A binder for this site has to reconcile two kinds of chemistry. The surface is rich in aromatic and aliphatic side chains, which invite burial, but among them lie arginines and backbone groups that need polar partners if water is pushed aside.

The target was a NodB homology domain-containing protein from a candidate division KSB1 bacterium: MPELFIKLMPRLWFRAPMQTNQIYLTFDDGPHPERTPFILEVLDHFDIPATFFLIGKRAQRNPDFVRRIAARHRIGNHTWNHPNLRWQNARVFAAELESTRKLLEDLSGASVRLFRPPYGAFGPSLAHYARAHDHQIVLWQILPWDFRPERSAQEISDCILRHAAGGSIIVLHDGHSCAEKTSIALRSCLPLLLEQGYQFSALPNHFCEETAATIMAQSGNDRS

The starting design was an 88-residue minibinder: MMKLAKLEVYPLSDGQFFNYIELEDEDTGNRLPFGYIALFPNGKPTEEEVRKEVEKNLDEAASAYPVYAPFKEEILEKLVKGIMKALS

Structure prediction before any mutation:
Amino acid sequence: MPELFIKLMPRLWFRAPMQTNQIYLTFDDGPHPERTPFILEVLDHFDIPATFFLIGKRAQRNPDFVRRIAARHRIGNHTWNHPNLRWQNARVFAAELESTRKLLEDLSGASVRLFRPPYGAFGPSLAHYARAHDHQIVLWQILPWDFRPERSAQEISDCILRHAAGGSIIVLHDGHSCAEKTSIALRSCLPLLLEQGYQFSALPNHFCEETAATIMAQSGNDRS
Amino acid sequence: MMKLAKLEVYPLSDGQFFNYIELEDEDTGNRLPFGYIALFPNGKPTEEEVRKEVEKNLDEAASAYPVYAPFKEEILEKLVKGIMKALS
């Protein structure tokens, strides 16, 4: 049932739409000059590429950090001001999404198609806008509540270990005061997931049956 | 004439449910999708807590898009039932 639902809703990503041993770590609300380094350090330690959904105004203030992230990770759009876009209109979407996309593409030198709406919230206008302007809406399968102050690093780690499966998209937060706690949780759970045979990748710009088969087979796309 | 074309509840990790609703204009075939993630971070919710959360979100939808208002009670009951089934 959930697999069929995911395939019928290809415009909304909760997980990879095909069988895979890949897990996709994603991080919201950065870049933050003091907090994001905790996450970058743990990812570097394990040699894991990930996906960062950046807030435009924070990226504007920290352009070298965006370049640093983009060197090893995929960049996604998390709006300019992080507003709730659920009931907004195209004028607001242009101001929040297109300005952020242009900035992130200019800084990273790469295409920025992935978009995560603040709070995971969308209405009819945002859904139609994203399709018309080639914004891929990325949601999640696993939110371990890392941003909640009462959640311990062990509880975050346990949530990830309990729910992780091939194809999982995991949302965590590098732009919040929880970033150090989140890095500790990752140091605990990542070795166990690697031992179980999972691999970690940045999200691709596109999933499709052909793209998914190529990603799983992994042939020429890893050469450069 | 609008109709309720799609309603899905997809359980995510602990205390999280993606709710997807789609109306269809029967005359044009145009679709009005609406989706959100219902969050229950404080353990297993009661049916009353689920109903309150879902109703709040439907009232916001109907305020933003009045075409949802005639469908509110049908959507509410189906989403609450779907979430409670996933919790059982």

All structures and binding changes here were computed, and none was observed in an experiment. Each design added substitutions to the working design, the best binder up to that point.

## Design 1: positions 13 and 16

Introducing Ser13→Leu/Gln16→Tyr sharply decreased predicted affinity. Binder Ser13 had hydrogen-bonded to the backbone of target Gln141 and Leu143, and binder Gln16 to target Trp140 and Leu143. The variant could not be placed reliably, so its contacts are unknown, but bulkier side chains may have crowded this polar network.

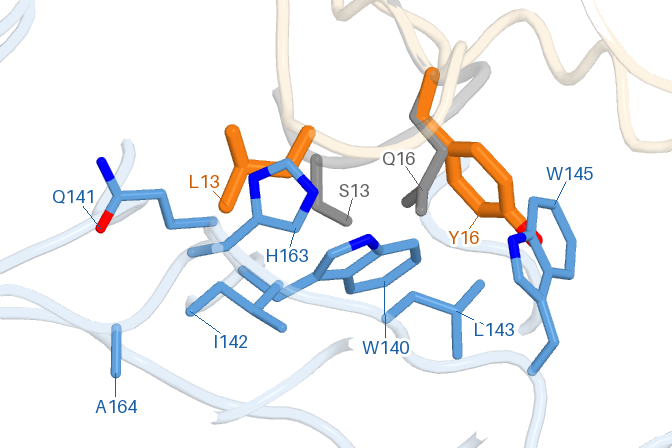
Ser13→Leu/Gln16→Tyr laid onto the earlier pose near target Trp140, Gln141 and Leu143, with old side chains gray, new ones orange and target residues blue. Only one of the repeated predictions is pictured each time, with dashes for its possible hydrogen bonds; the text goes by what most predictions agree on, which may be fewer bonds.

## Design 2: positions 18, 32 and 61

Engineered into the working design, Phe18→Tyr/Leu32→Ile/Ala61→Gly greatly loosened modelled binding. Binder Phe18 had nestled among target Phe5, Leu12, Phe14, Phe122 and Leu139. Tyrosine kept only Phe14 and Phe122, perhaps because its hydroxyl suited that oily patch poorly. Binder Ile32 left target Pro124, and binder Gly61 only grazed target Trp87. The binder also moved, breaking the backbone hydrogen bond from its Gly35 to target Phe122.

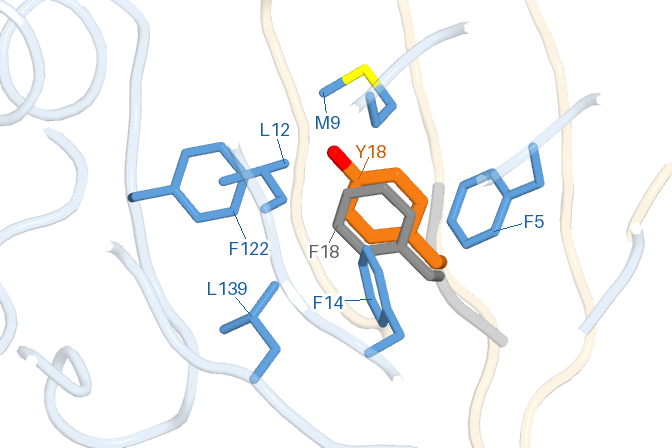
Phe18→Tyr with target Phe5, Leu12, Phe14, Phe122 and Leu139.

## Design 3: positions 10 and 36

Tyr10→Phe/Tyr36→Phe left predicted binding about as tight as before. The binder's ring at 10 stayed against target Phe5 and traded Pro2 for Leu8, while its ring at 36 still only brushed target Arg86. Neither hydroxyl seemed important.

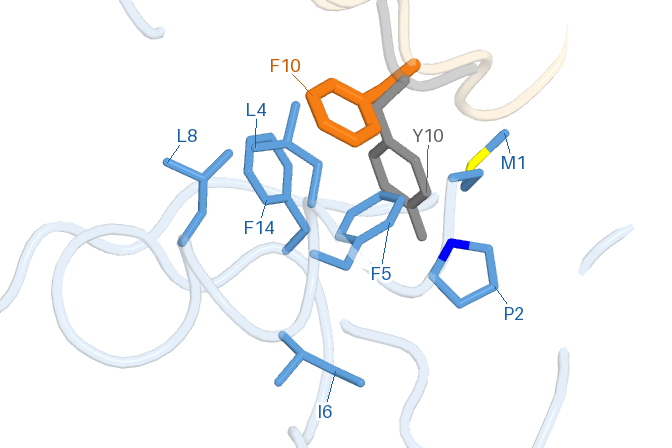
Tyr10→Phe with target Pro2, Phe5 and Leu8.

## Design 4: positions 18, 39 and 64

The computed verdict on Phe18→Met/Leu39→Asp/Ala64→Val was much weaker binding. Binder Met18 lost target Phe5 and Leu12. Binder Asp39 put a charge against target Trp145, where leucine had offered a nonpolar face, and binder Val64 still met target Trp87. The binder shifted, and its Gln16 lost the hydrogen bond to target Leu143.

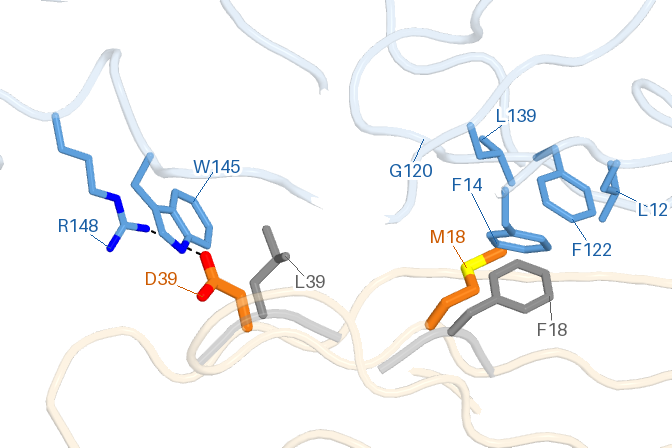
Phe18→Met/Leu39→Asp with target Phe14, Phe122, Leu139 and Trp145.

## Design 5: positions 14 and 20

Carrying Asp14→Glu/Tyr20→Phe, the binder outperformed the working design in predicted binding and replaced it. The longer acid at binder position 14 kept its salt bridge to target Arg162 and hydrogen bond to His163, adding a salt bridge to Arg151, contact with Cys159 and a backbone hydrogen bond to Trp145. Binder Phe20 added target Phe5 to Met9 and Phe122. Either extra reach or a less polar ring could have helped.

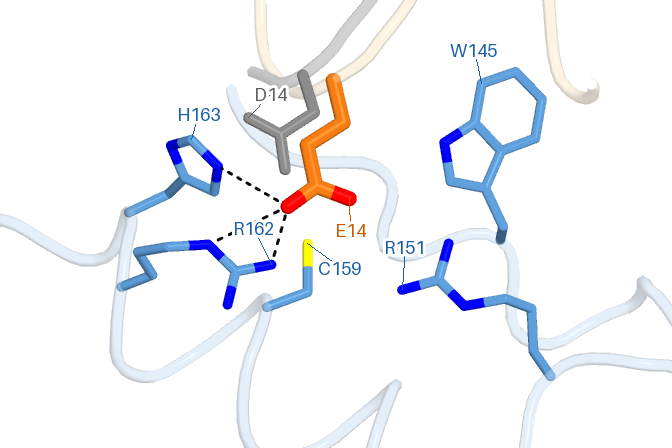
Asp14→Glu with target Trp145, Arg151, Cys159, Arg162 and His163.

## Design 6: positions 8 and 16

Glu8→Arg/Gln16→Asn was predicted to be detrimental to binding. Binder Asn16 still lay against target Leu143 and Trp145 but lost glutamine's hydrogen bonds to Trp140 and Leu143, plausibly because it was one carbon shorter. Binder Arg8 let go of target Phe5, and the binder changed position.

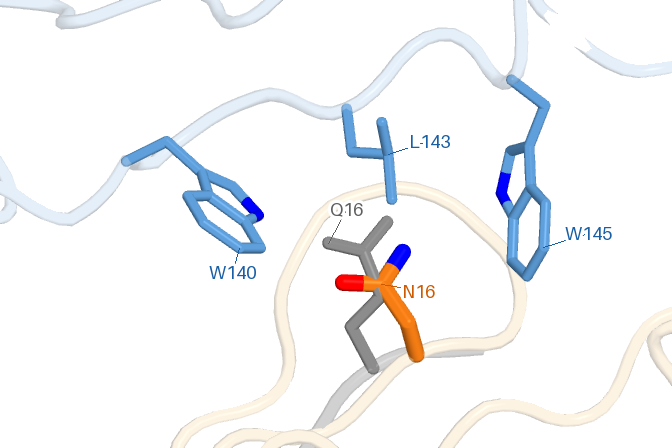
Gln16→Asn with target Trp140, Leu143 and Trp145.

## Design 7: positions 6, 13 and 18

Introducing Lys6→Phe/Ser13→His/Phe18→Ile lowered computed affinity steeply. Binder Ile18 kept only target Phe14 from the hydrophobic patch. Binder His13 lost the backbone pairing with target Gln141, and its neighbors Glu14 and Gln16 lost hydrogen bonds to target His163 and Trp140. Binder Phe6 gained target Leu4, apparently too little to compensate.

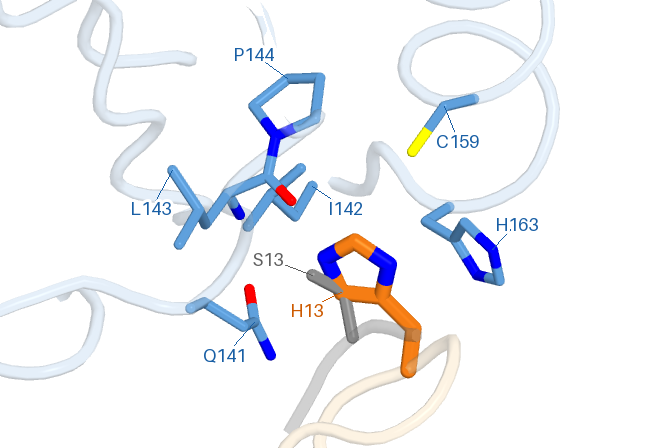
Ser13→His with target Gln141, Ile142, Leu143 and His163.

## Design 8: positions 8, 34 and 41

Built into the working design, Glu8→Tyr/Phe34→Met/Pro41→Phe roughly preserved modelled binding. Binder Tyr8 and Met34 kept their predecessors' partners, target Phe5 and Trp87 respectively. Binder Phe41 added target Glu150 to Trp145 and Arg148, but some contacts elsewhere disappeared. The substitutions were not retained.

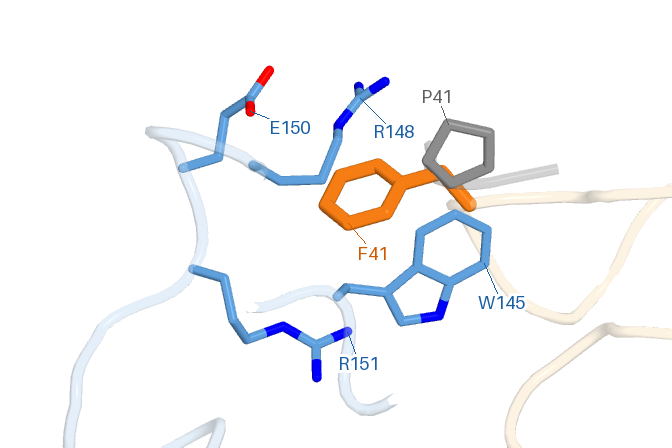
Pro41→Phe with target Trp145, Arg148 and Glu150.

## Design 9: positions 34 and 37

Phe34→Met/Ile37→Pro left the binder holding the target far more tightly in the prediction, and this became the working design. Binder Met34 stayed against target Trp87. At binder position 37, isoleucine had touched target Leu139 and Trp140, whereas proline met Tyr119, Gly120 and Trp140. Its compact ring may have fitted closer while stiffening the strand. Met34 had also appeared in the neutral design 8, which points toward proline, though neither was tested alone.

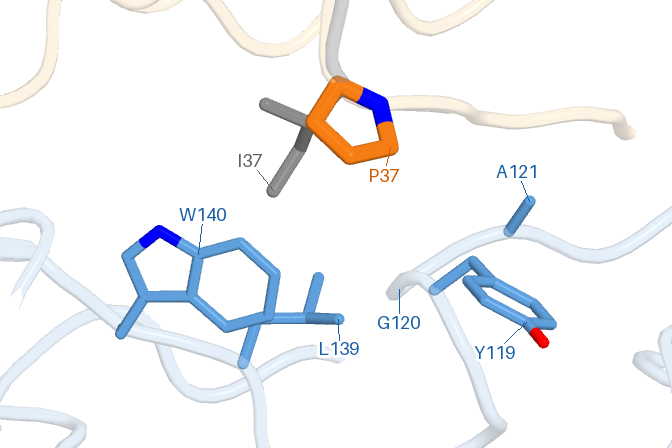
Ile37→Pro with target Tyr119, Gly120, Leu139 and Trp140.

## Design 10: positions 8, 12 and 37

For Glu8→Asp/Leu12→Phe/Pro37→Gln, the predicted verdict was much worse binding. Binder Gln37 lost target Tyr119 and Gly120. Binder Phe12 kept target Phe14 but exchanged Trp140 for Phe5 and Gln141, while binder Asp8 hardly reached the target. Binder Gln16 also came away from target Leu143 and Trp145, suggesting a wider disturbance.

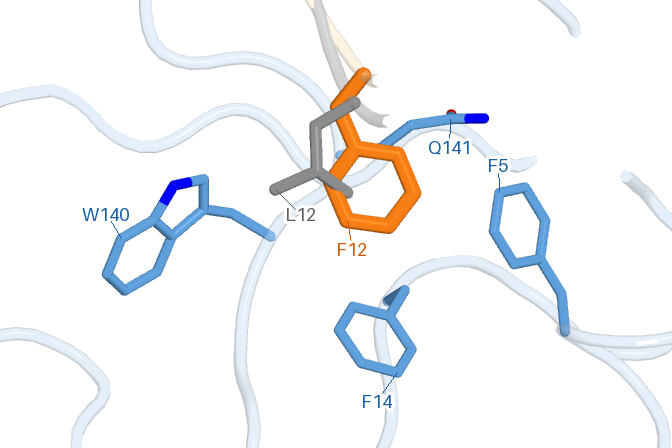
Leu12→Phe with target Phe5, Phe14, Trp140 and Gln141.

## Design 11: positions 37 and 39

The binder with Pro37→Ile/Leu39→Lys underperformed the working design in computed binding. Restoring isoleucine at binder position 37 gave up target Tyr119 and Gly120, leaving Trp140. Binder Lys39 still rested against target Trp145, so the visible loss was at 37, although the new charge may have contributed.

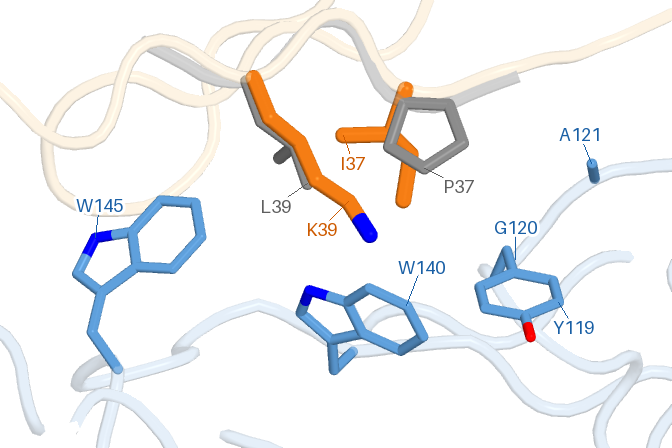
Pro37→Ile/Leu39→Lys with target Tyr119, Gly120, Trp140 and Trp145.

## Design 12: positions 37 and 64

Pro37→Ile/Ala64→Asn was expected to be highly detrimental to binding. Binder Ile37 again missed target Tyr119 and Gly120, strengthening the case for proline. Binder Asn64 remained against target Trp87, and the contacts did not explain why this drop exceeded the previous one.

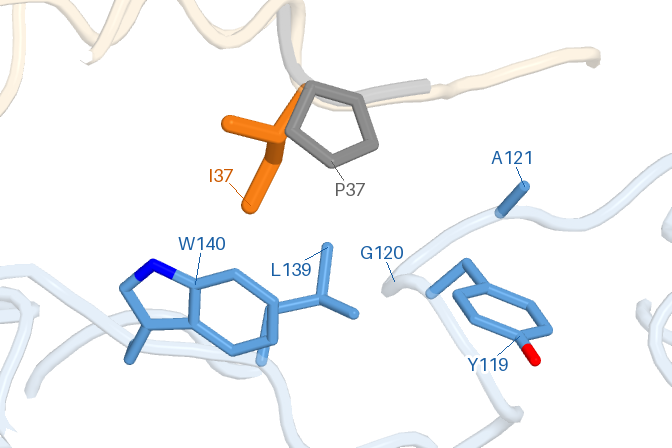
Pro37→Ile with target Tyr119, Gly120 and Trp140.

## Design 13: positions 8, 18 and 20

Introducing Glu8→Lys/Phe18→Leu/Phe20→His greatly reduced predicted affinity. Binder Leu18 and His20 both lost target Phe122, and His20 also lost Met9. A smaller side chain beside a more polar one probably covered this hydrophobic surface less well. Binder position 8 had no lasting contact before or after.

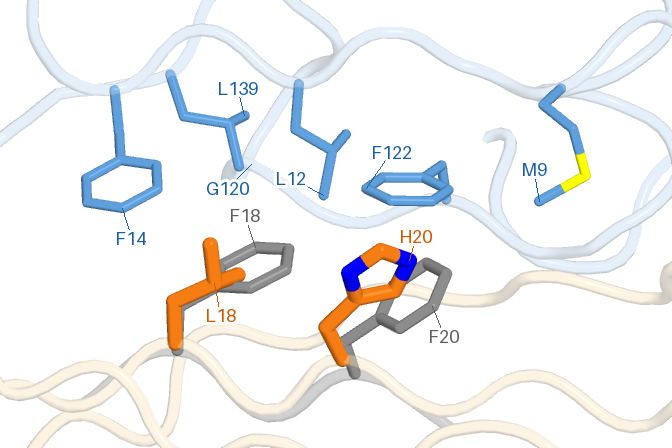
Phe18→Leu/Phe20→His with target Met9, Leu12, Phe14, Phe122 and Leu139.

## Design 14: positions 10, 32 and 86

Engineered into the working design, Tyr10→Ile/Leu32→Trp/Ala86→Gly tightened modelled binding, and all three were carried forward. Binder Ile10 added target Leu8 to Phe5 and Phe14. Binder Trp32 offered a broad ring to target Pro124, and its neighbor Pro33 gained target Ala127. Binder position 86 made no stable contact. Better nonpolar packing is a reasonable explanation, but the credit cannot be divided.

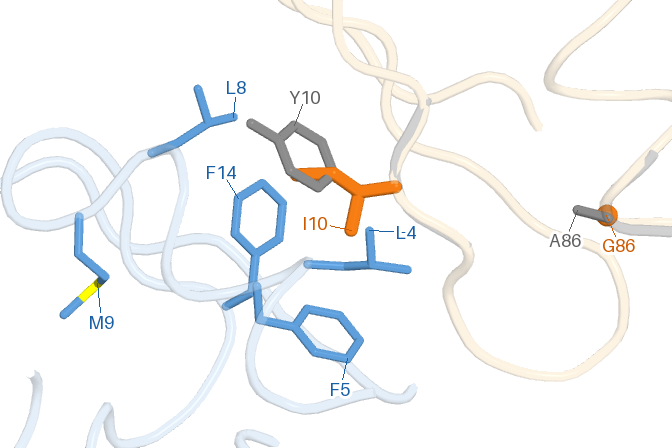
Tyr10→Ile/Ala86→Gly, with target Phe5, Leu8 and Phe14.

## Design 15: positions 10 and 64

With Ile10→Val/Ala64→Arg, the binder was predicted to hold on about as tightly. Binder Val10 lost target Leu8 but kept Phe5 and Phe14. Binder Arg64 lay against target Trp87, suggesting that this position did not require a small residue.

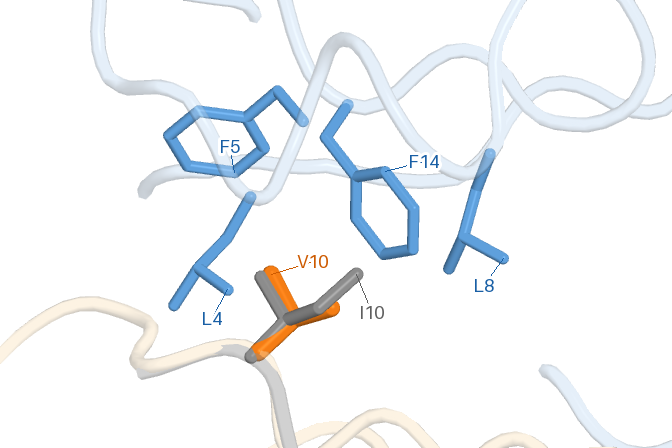
Ile10→Val with target Phe5, Leu8 and Phe14.

## Design 16: positions 6 and 34

The computed verdict on Lys6→His/Met34→Tyr was steady binding. Binder His6 settled against target Leu8, and binder Tyr34 added target Gly123 to Trp87. Binder Pro33 and Tyr36 meanwhile lost target Ala127 and Arg86, respectively, so gains and losses may have cancelled.

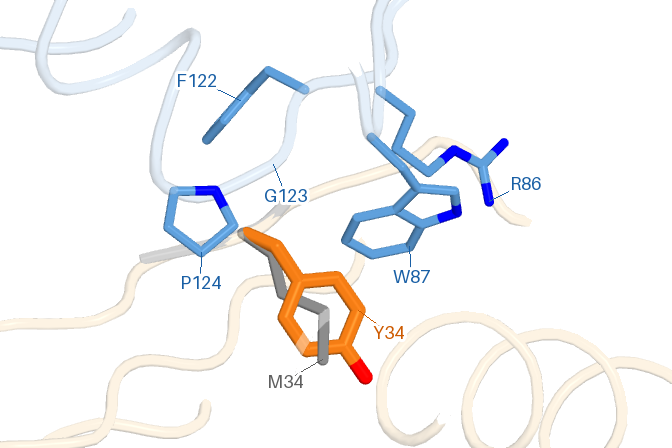
Met34→Tyr with target Trp87 and Gly123.

## Design 17: positions 10 and 14

Carrying Ile10→Phe/Glu14→Asp, the binder roughly matched the working design in predicted binding. Binder Phe10 added target Leu4. Binder Asp14 lost target Cys159 but kept the Arg162 salt bridge and hydrogen-bonded to His163. Either acid seemed serviceable, which cautions against crediting glutamate alone for design 5.

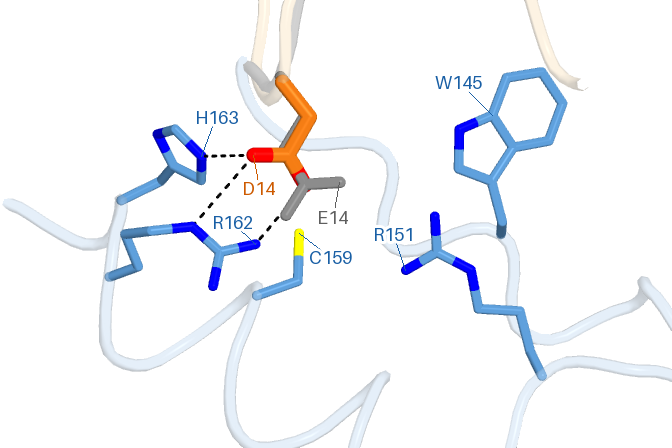
Glu14→Asp with target Cys159, Arg162 and His163.

## What this target wants

The best binder was design 14, which combined Tyr10→Ile/Asp14→Glu/Tyr20→Phe/Leu32→Trp/Phe34→Met/Ile37→Pro/Ala86→Gly. Its interface was modelled with confidence, and its predicted binding was far better than the starting design's.

Its sequence was: MMKLAKLEVIPLSEGQFFNFIELEDEDTGNRWPMGYPALFPNGKPTEEEVRKEVEKNLDEAASAYPVYAPFKEEILEKLVKGIMKGLS

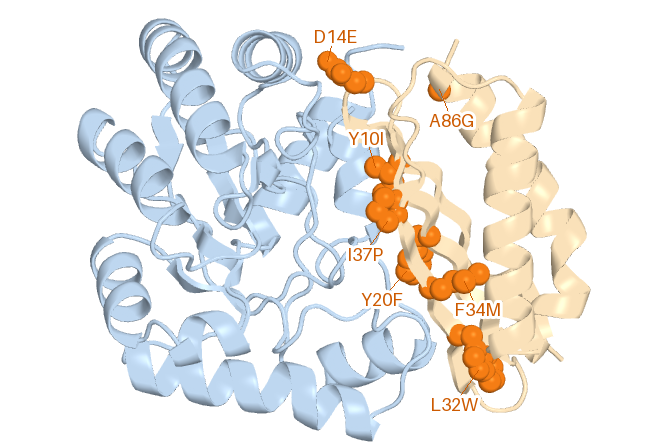
The final complex, with the target pale blue, the binder pale orange and side chains that differ from the start as orange spheres.

The predictions favored a hydrophobic center, with phenylalanines at binder positions 18 and 20 against target Phe122 and its neighbors, and proline at 37 against target Tyr119, Gly120 and Trp140. Beside it, they favored backbone pairing from binder Ser13 and Gly35 to target Gln141 and Phe122, glutamine at 16 reaching target Leu143, and an acid at 14 facing target Arg162.

The margins looked more forgiving. Binder position 10 accepted isoleucine, valine or phenylalanine, and 34 accepted methionine or an aromatic ring against target Trp87. The best design also placed its Trp32 against target Pro124 and kept its Leu39 against target Trp145.

The changes to avoid, by these predictions, were replacing binder Phe18 or Pro37, enlarging Ser13, altering Gln16 and putting a charge at 39. Each came with other substitutions, so these lessons rest on recurring patterns and remain inferences.